# A nanobody against a BrnT family toxin

## The starting design

The target is a BrnT family toxin from Pseudomonadota, and the binder is a 113-residue nanobody.

Target sequence: MAITFDPKKRAITLKERSIDFATDAAKVFAGKTATFTSEQPGHGEVREVTVGWLGDRVVMMVWTQRGDDRHVISMRYCHAGDEKKLLERFKQT

Starting nanobody: DVQLVESGGGLVQPGGSLRLSCAASESLSSDDNIAWYRQGPGEQRELVAVIFEEGLTWYADSVKGRFTISRDNAKNMVYLLMSNLRPEDTAVYYCNRLDSTPWGQGTQVTVSS

A model of the two together, with the target as the first chain:
Amino acid sequence: MAITFDPKKRAITLKERSIDFATDAAKVFAGKTATFTSEQPGHGEVREVTVGWLGDRVVMMVWTQRGDDRHVISMRYCHAGDEKKLLERFKQT
Amino acid sequence: DVQLVESGGGLVQPGGSLRLSCAASESLSSDDNIAWYRQGPGEQRELVAVIFEEGLTWYADSVKGRFTISRDNAKNMVYLLMSNLRPEDTAVYYCNRLDSTPWGQGTQVTVSS
């Protein structure tokens, strides 16, 4: 199971958020996470939302399953004050 | 500080629809996570739906397929479209940033024949 992504989106996210899909997505998946499915108006591809850890920060990662691969669409740090609560809120779904 | 004001509640028959509105007093950041909660008589407040950035949504199992949360950032509005309403949806509905305080007054939804 491999991690894939759009190279342009990788470059933008690295520049703007200091998160690199190529290295950091696997770190998030390897830790404690909570994942839920987001409804996608008018789109056939299902988006998954994973909340997890990158270092000591909570991140939200949007991805979709493509065959055996996880295609990462977006990653961002969660805002301070609610990071732990987001994991607790969604870990039971 | 930003205030969130709920409106659009009312009395509706089972199977009916309502759209709740959540008006922000100031611009919301596009990455603010806005949620609808509800509290029925004698019950604890429960999370109903969340809207995240880029239209990502989460729904409680009890409302999946019947409720739709949406946002209009240009108008600083968040909506909850409730369809196929049931008596158990009767509650005061609140909007807020996810897991934040304080709470507004809410808007009453009553589903009764």
């Amino acid at each position: 199971m491999a991690i894939t992504f759009d190279p342009k989106k990788r470059a933008i996210t690295l520049k703007e958020r200091s998160i690199d899909f190529a290295t950091d997505a696997a770190k998030v998946f390897a830790g404690k996470t909570a994942t839920f499915t987001s409804e996608q108006p008018g789109h056939g591809e299902v988006r998954e939302v994973t909340v997890g850890w990158l270092g000591d920060r909570v991140v939200m990662m949007v991805w979709t399953q493509r065959g055996d691969d996880r295609h990462v669409i977006s990653m961002r740090y969660c805002h301070a004050g609610d990071e732990k609560k987001l994991l607790e809120r969604f870990k039971q779904t | 500080d930003v205030q969130l004001v709920e409106s659009g509640g009312g009395l509706v028959q089972p199977g009916g629809s309502l759209r709740l509105s959540c008006a922000a007093s100031e611009s919301l950041s596009s990455d603010d996570n806005i949620a609808w909660y509800r509290q029925g008589p004698g019950e604890q407040r429960e999370l109903v739906a969340v809207i995240f950035e880029e239209g990502l949504t989460w729904y409680a199992d009890s409302v999946k397929g019947r409720f739709t949360i949406s946002r209009d950032n240009a108008k600083n509005m968040v909506y909850l479209l409730m369809s196929n309403l049931r008596p158990e949806d009767t509650a005061v509905y609140y909007c807020n940033r996810l897991d934040s305080t304080p709470w507004g007054q809410g808007t009453q939804v009553t589903v009764s024949s």

Residues are numbered sequentially along each chain, not by an antibody scheme. Every structure and outcome here is a computer prediction, with nothing measured at the bench.

The binder's CDR2 makes most of the starting contacts. Its Phe52 and Trp58 rest on a hydrophobic patch around the target's Phe36 and Phe90, while its Leu56 lies against the target's Ser38, Arg47, Val49 and Val62. Two salt bridges join binder Glu53 to target Arg76 and binder Asp99, in CDR3, to target Arg89. Each design adds mutations to the running best and is compared with it.

## The hydrophobic patch and the neighboring helix

L56G + W58I + D99F is strongly disfavored by the calculation. No reliable binding pose emerges. The binder gives up the Leu56 side chain, the Trp58 ring and the Asp99 salt bridge at once, so the cost cannot be assigned to any one of them.

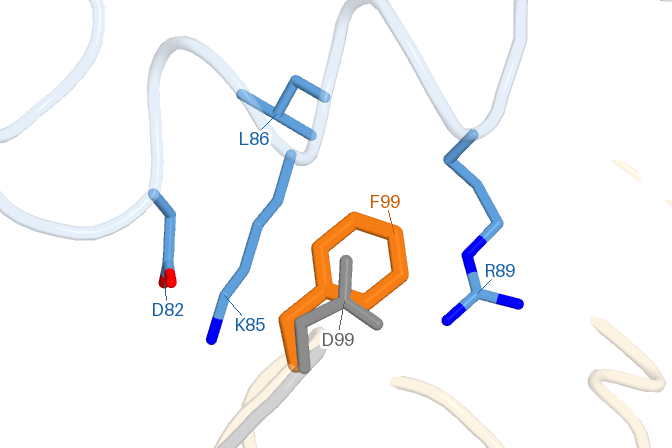
D99F near target Asp82, Lys85, Leu86 and Arg89, with the variant laid onto the earlier pose (old side chain gray, new orange, target residues blue). Here and below, any dashes link polar atoms that lie close in one sampled model; a bond that most other predictions lack is treated as absent in the text.

N33Y + F52L + T57I is disfavored, and its placement is also uncertain. Binder Asn33 only grazes target Leu86 beforehand, but Phe52 covers target Phe36, Met60 and Phe90, and leucine may fill that space poorly. Isoleucine also adds bulk where binder Thr57 hydrogen-bonds through the backbone to target Ser38.

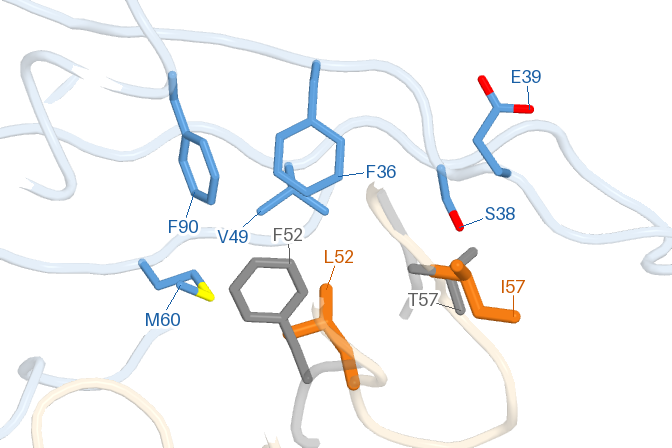
T57I and F52L near target Phe36, Ser38, Met60 and Phe90.

The calculation strongly disfavors I34M + F52L + L56A. Again the binder finds no clear pose. Its Ile34 has no lasting target contact to lose, so suspicion falls on the two shrunken CDR2 side chains, though neither is tested alone.

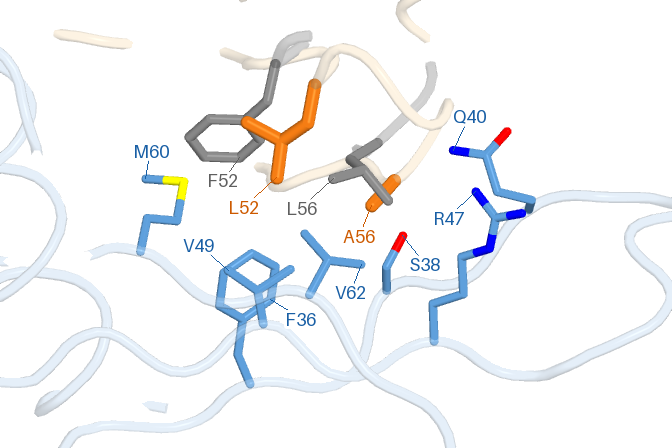
L56A and F52L near target Phe36, Val49, Met60 and Val62.

D99F by itself is favored and becomes the running best. The binder trades its salt bridge with target Arg89 for a ring packed against target Ala34, Phe36, Leu86 and Arg89. The pose shifts, moving binder Phe52 off target Met60 and Phe90 and onto Val49. Covering nonpolar surface seems worth more here than the charge pair, and the first design's loss probably came from its CDR2 mutations.

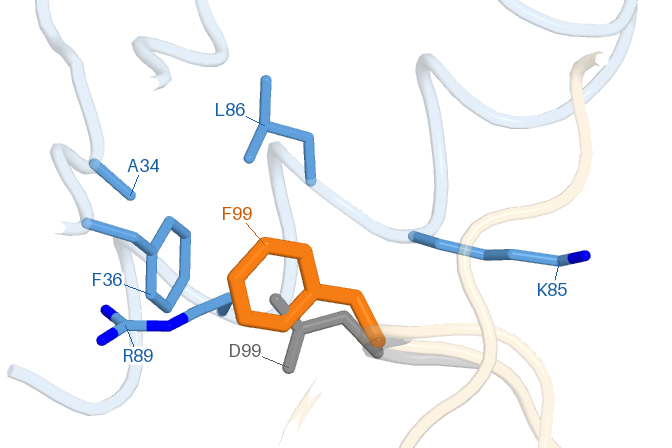
D99F near target Ala34, Phe36, Leu86 and Arg89, with the old binder laid onto the new pose.

S29I + N33D + F99I comes out disfavored. In another shifted pose, binder Asp33 gains a salt bridge to target Arg76, but binder Asp31 loses its hold on that arginine. Binder Ile29 makes no lasting contact, and Ile99 moves toward target Cys78, Ala80 and Glu83. The branched side chain may be a poor substitute for a flat ring.

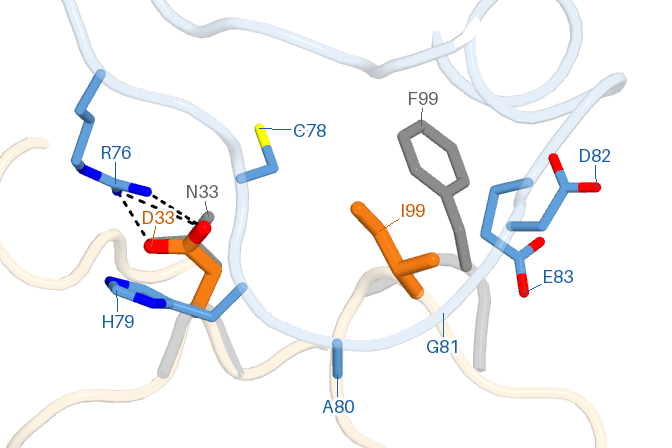
F99I and N33D near target Arg76, Cys78, Ala80 and Glu83, with the old binder laid onto the new pose.

## CDR2 along the target's sheet and loop

G55D + L56A + T57A is strongly favored, and all three mutations are carried forward. Binder Asp55 gains a backbone hydrogen bond to target Gln40, while Ala56 keeps only the contact with target Val62. Binder Ala57 retains the bond to target Ser38 and packs against Gln40, giving up threonine's bonds to Glu39.

The pose shifts, returning binder Phe52 to target Met60 and Phe90. Smaller side chains may let CDR2 settle more closely, although the credit belongs to the set. L56A also appeared in a disfavored design, so its company matters.

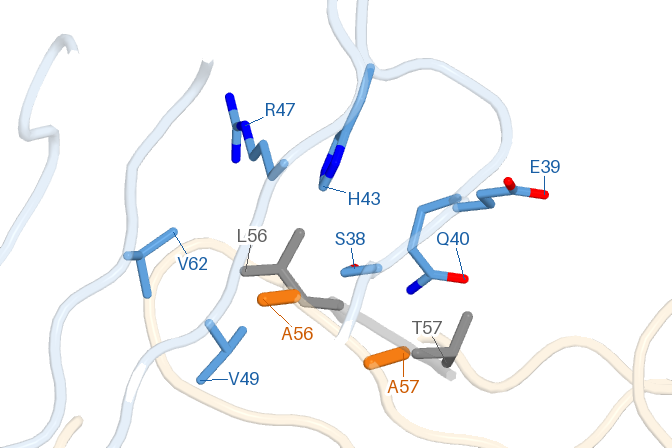
L56A and T57A near target Ser38, Glu39, Gln40 and Val62.

With D55F + A57L + Y59R, the calculation strongly disfavors the binder. No dependable pose remains. All three original binder residues touch target Gln40, Asp55 and Tyr59 through hydrogen bonds, and the larger replacements at 55 and 57 may crowd this loop.

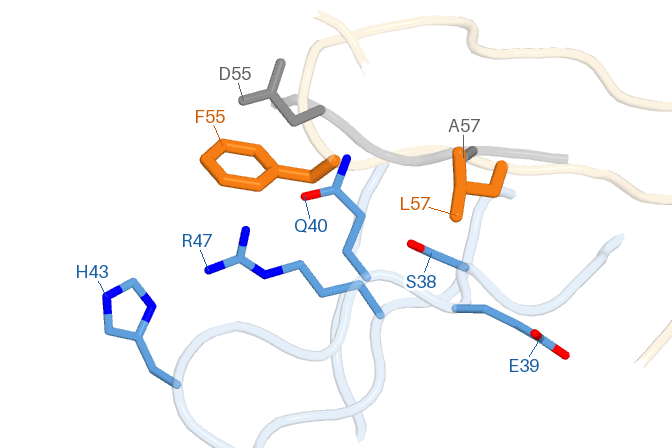
A57L and D55F near target Ser38, Gln40 and His43.

N33D + F52Y + E54A is favored and takes over as the running best. Binder Asp33 turns a hydrogen bond with target Arg76 into a salt bridge, and Tyr52 keeps the ring's contacts with target Phe36, Met60 and Phe90. Binder Ala54 gives up a salt bridge to target Lys9 but keeps the backbone bond to Arg47 and now touches Val62. The stronger charge pairing at Arg76 is a plausible contributor, though N33D did not rescue the earlier design that carried it.

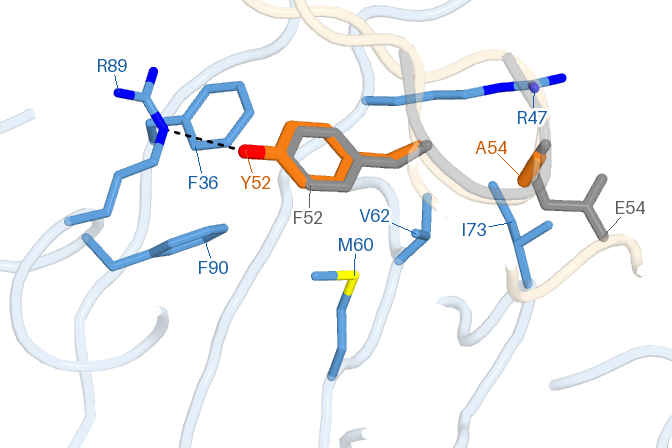
E54A and F52Y near target Phe36, Arg47, Met60, Val62 and Phe90.

Y52I + D55S + A56T is strongly disfavored, leaving the binder without a settled pose. It removes the ring at binder position 52, shortens the residue touching target Gln40 and His43, and puts a branched side chain beside target Val62. Any of these could unseat CDR2.

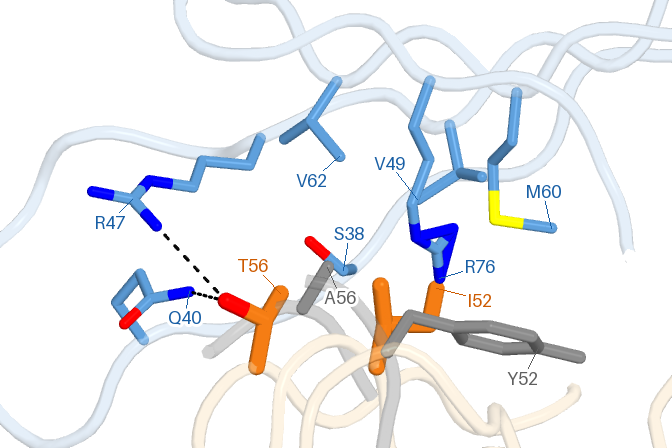
Y52I and A56T near target Val49, Met60 and Val62.

## Around the helix and the edges of the site

The calculation disfavors D31V + L98M + F99M. Binder Val31 still touches target Arg76 but loses the backbone bond to His79. Binder Met98 reaches target Arg89, yet Met99 touches only Asp82, whereas Phe99 in the running best lies across target Asp82, Lys85 and Leu86. Thinner coverage of this helix may be part of the cost.

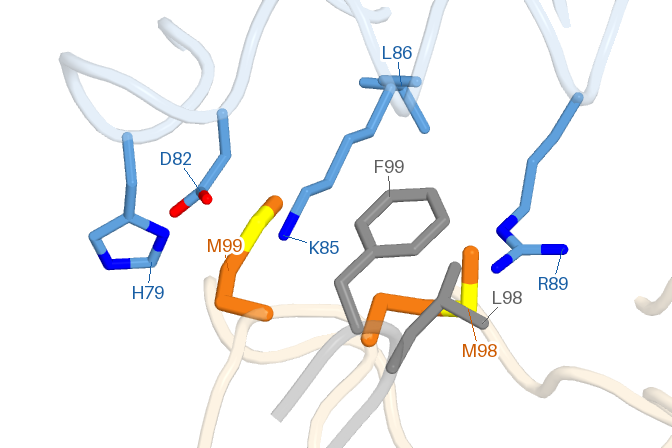
F99M and L98M near target Asp82, Lys85, Leu86 and Arg89.

D32S + A54N + R97Y proves strongly disfavored. Binder Asn54 keeps the backbone bond to target Arg47 and swaps packing on Val62 for a hydrogen bond to Ser74. Binder positions 32 and 97 have no lasting target contact before or after, so the contacts do not explain so large a loss.

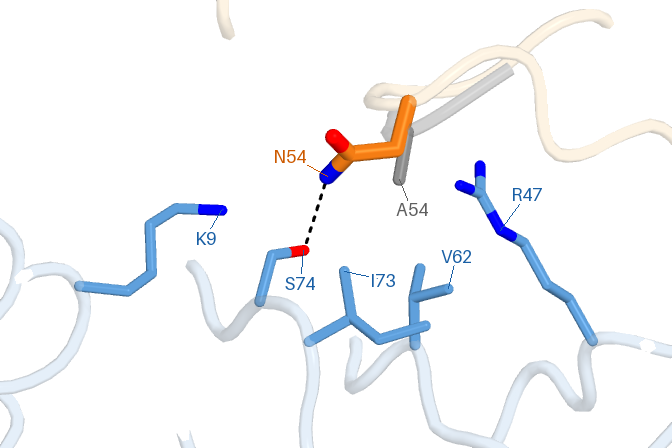
A54N near target Arg47, Val62 and Ser74.

S30I + D32S + W58L is strongly disfavored too, with no reliable pose. Isoleucine lacks the hydroxyl with which binder Ser30 can bond to target Arg17, and leucine probably cannot span target Phe36, Arg89 and Thr93 as Trp58 does. D32S recurs from the previous design and cannot be cleared.

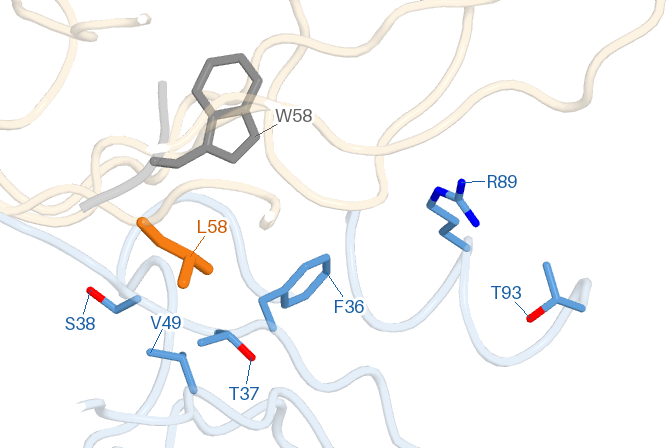
W58L near target Phe36, Arg89 and Thr93.

For R97M + L98F + F99L, the result is disfavored. Binder Phe98 gains packing on target Leu86 and Arg89, while Leu99 keeps Lys85 and Leu86 but loses Asp82. Binder Met97 stays out of contact. Moving the ring one position along apparently does not compensate for the other changes.

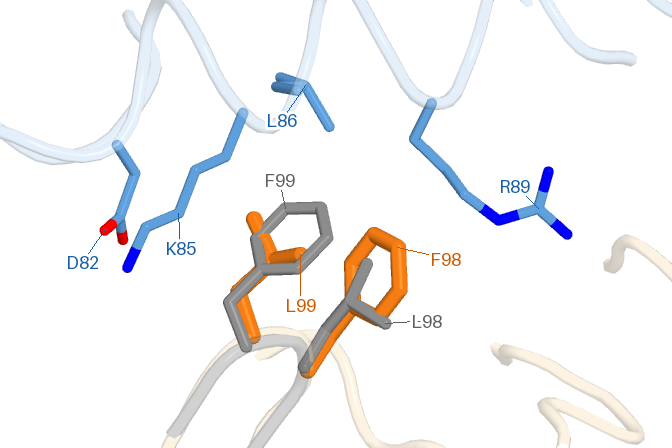
F99L and L98F near target Asp82, Lys85, Leu86 and Arg89.

The calculation also disfavors I51L + R97G + F99D. Binder positions 51 and 97 still make little or no target contact. The restored Asp99 now sits near target Asp82, where like charges probably repel. Binder Tyr52 also loses target Phe90, and binder Asp55 loses its bond to Gln40.

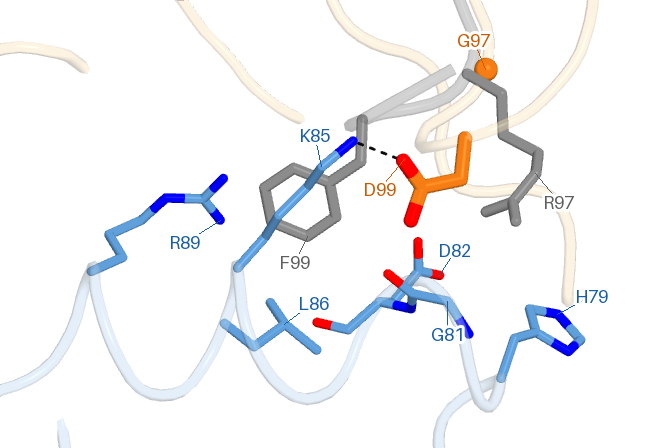
F99D and R97G near target Asp82, Lys85, Leu86 and Arg89.

## The CDR1 and CDR2 contacts

D31S + A56L + Y59H is strongly disfavored, and the binder's position becomes uncertain. Leucine fitted at binder position 56 in the starting pose, but may be too large now that CDR2 has shifted. The design also alters binder Asp31, which touches target Arg76 and His79, and Tyr59, which bonds to target Gln40.

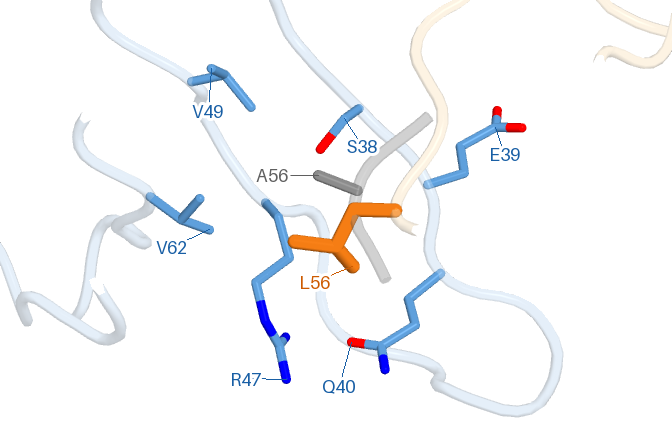
A56L near target Ser38, Gln40, Arg47 and Val62.

The single mutation D33L is strongly disfavored by the calculation. No clear pose survives. Leucine is close to aspartate in size but cannot form the salt bridge with target Arg76, which suggests that the arginine needs a polar partner at this spot.

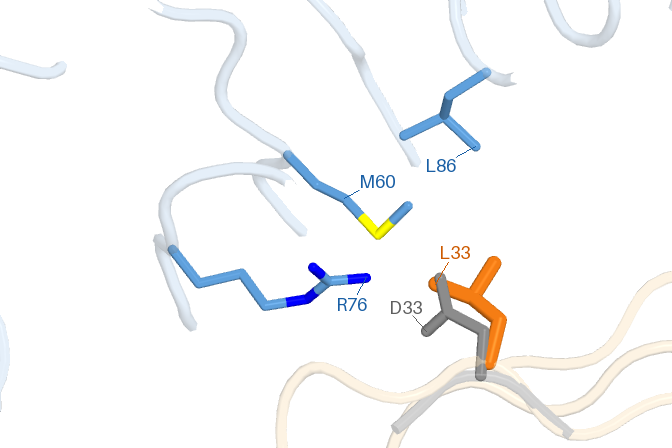
D33L near target Met60, Arg76 and Leu86, with the variant laid onto the earlier pose.

I34M + Y52F + F99G ends up disfavored. Binder Phe52 touches the same target residues as tyrosine, and Met34 stays out of contact. Binder Gly99 merely brushes target Lys85, and the backbone bonds to target His79 and Gln40 disappear. The missing ring at 99 is the likeliest cause.

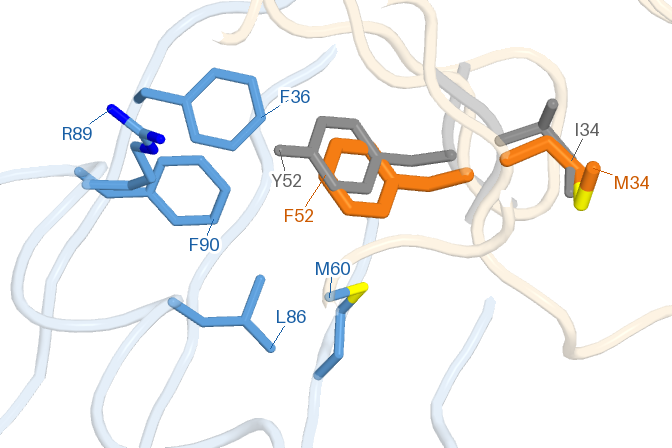
Y52F and I34M near target Phe36, Met60 and Phe90.

The calculation strongly disfavors S30R + D32E + E53Y. Binder Arg30 loses serine's hydrogen bond to target Arg17, and Glu32 only grazes target His79. Binder Tyr53 packs against target Arg17, Ser74, Met75 and Arg76, but replaces the Glu53 salt bridge to Arg17 with a hydrogen bond. Removing an acid and adding a base probably suits this arginine-rich area poorly, despite the extra packing.

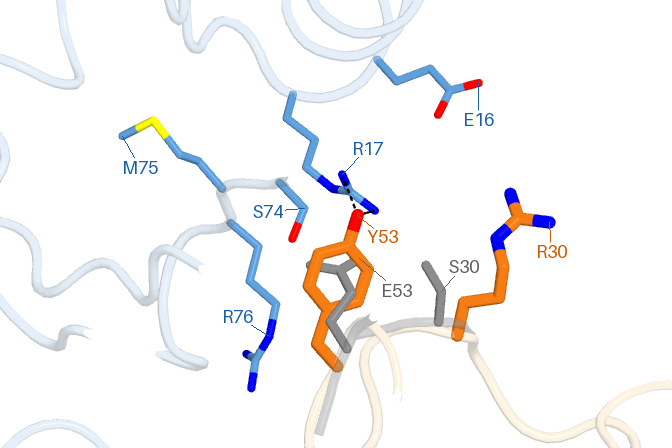
E53Y and S30R near target Arg17, Ser74, Met75 and Arg76.

## The whole complex

The best design overall carries N33D + F52Y + E54A + G55D + L56A + T57A + D99F. The calculation strongly favors it over the start and predicts its interface with confidence.

Final nanobody: DVQLVESGGGLVQPGGSLRLSCAASESLSSDDDIAWYRQGPGEQRELVAVIYEADAAWYADSVKGRFTISRDNAKNMVYLLMSNLRPEDTAVYYCNRLFSTPWGQGTQVTVSS

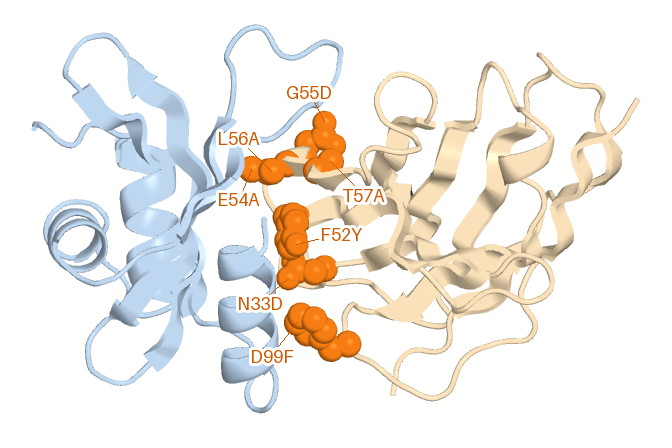
The final complex, with the target pale blue, the binder pale orange and side chains that differ from the start as orange spheres.

## What this target wants from a binder

The predictions favor aromatic rings on the target's hydrophobic surface: tyrosine or phenylalanine at binder position 52 over Phe36, Met60 and Phe90, tryptophan at 58 beside it, and phenylalanine at 99 against the Lys85 and Leu86 stretch of helix. Every design that puts an aliphatic side chain at one of these positions is disfavored, though always alongside other mutations.

Along CDR2, they favor alanine at binder positions 54, 56 and 57, with Asp55 and Tyr59 meeting target Gln40. Several bonds here involve the backbone, which small side chains probably bring within reach.

The target's arginines are best met by acidic or polar binder residues: Asp33 at Arg76, and Glu53 and Ser30 at Arg17. Positions 33 and 99 have the firmest evidence, since each is tested by a single mutation. The predictions advise against a hydrophobic residue at 33, an acid at 99 near target Asp82, and added bulk across 54 to 57.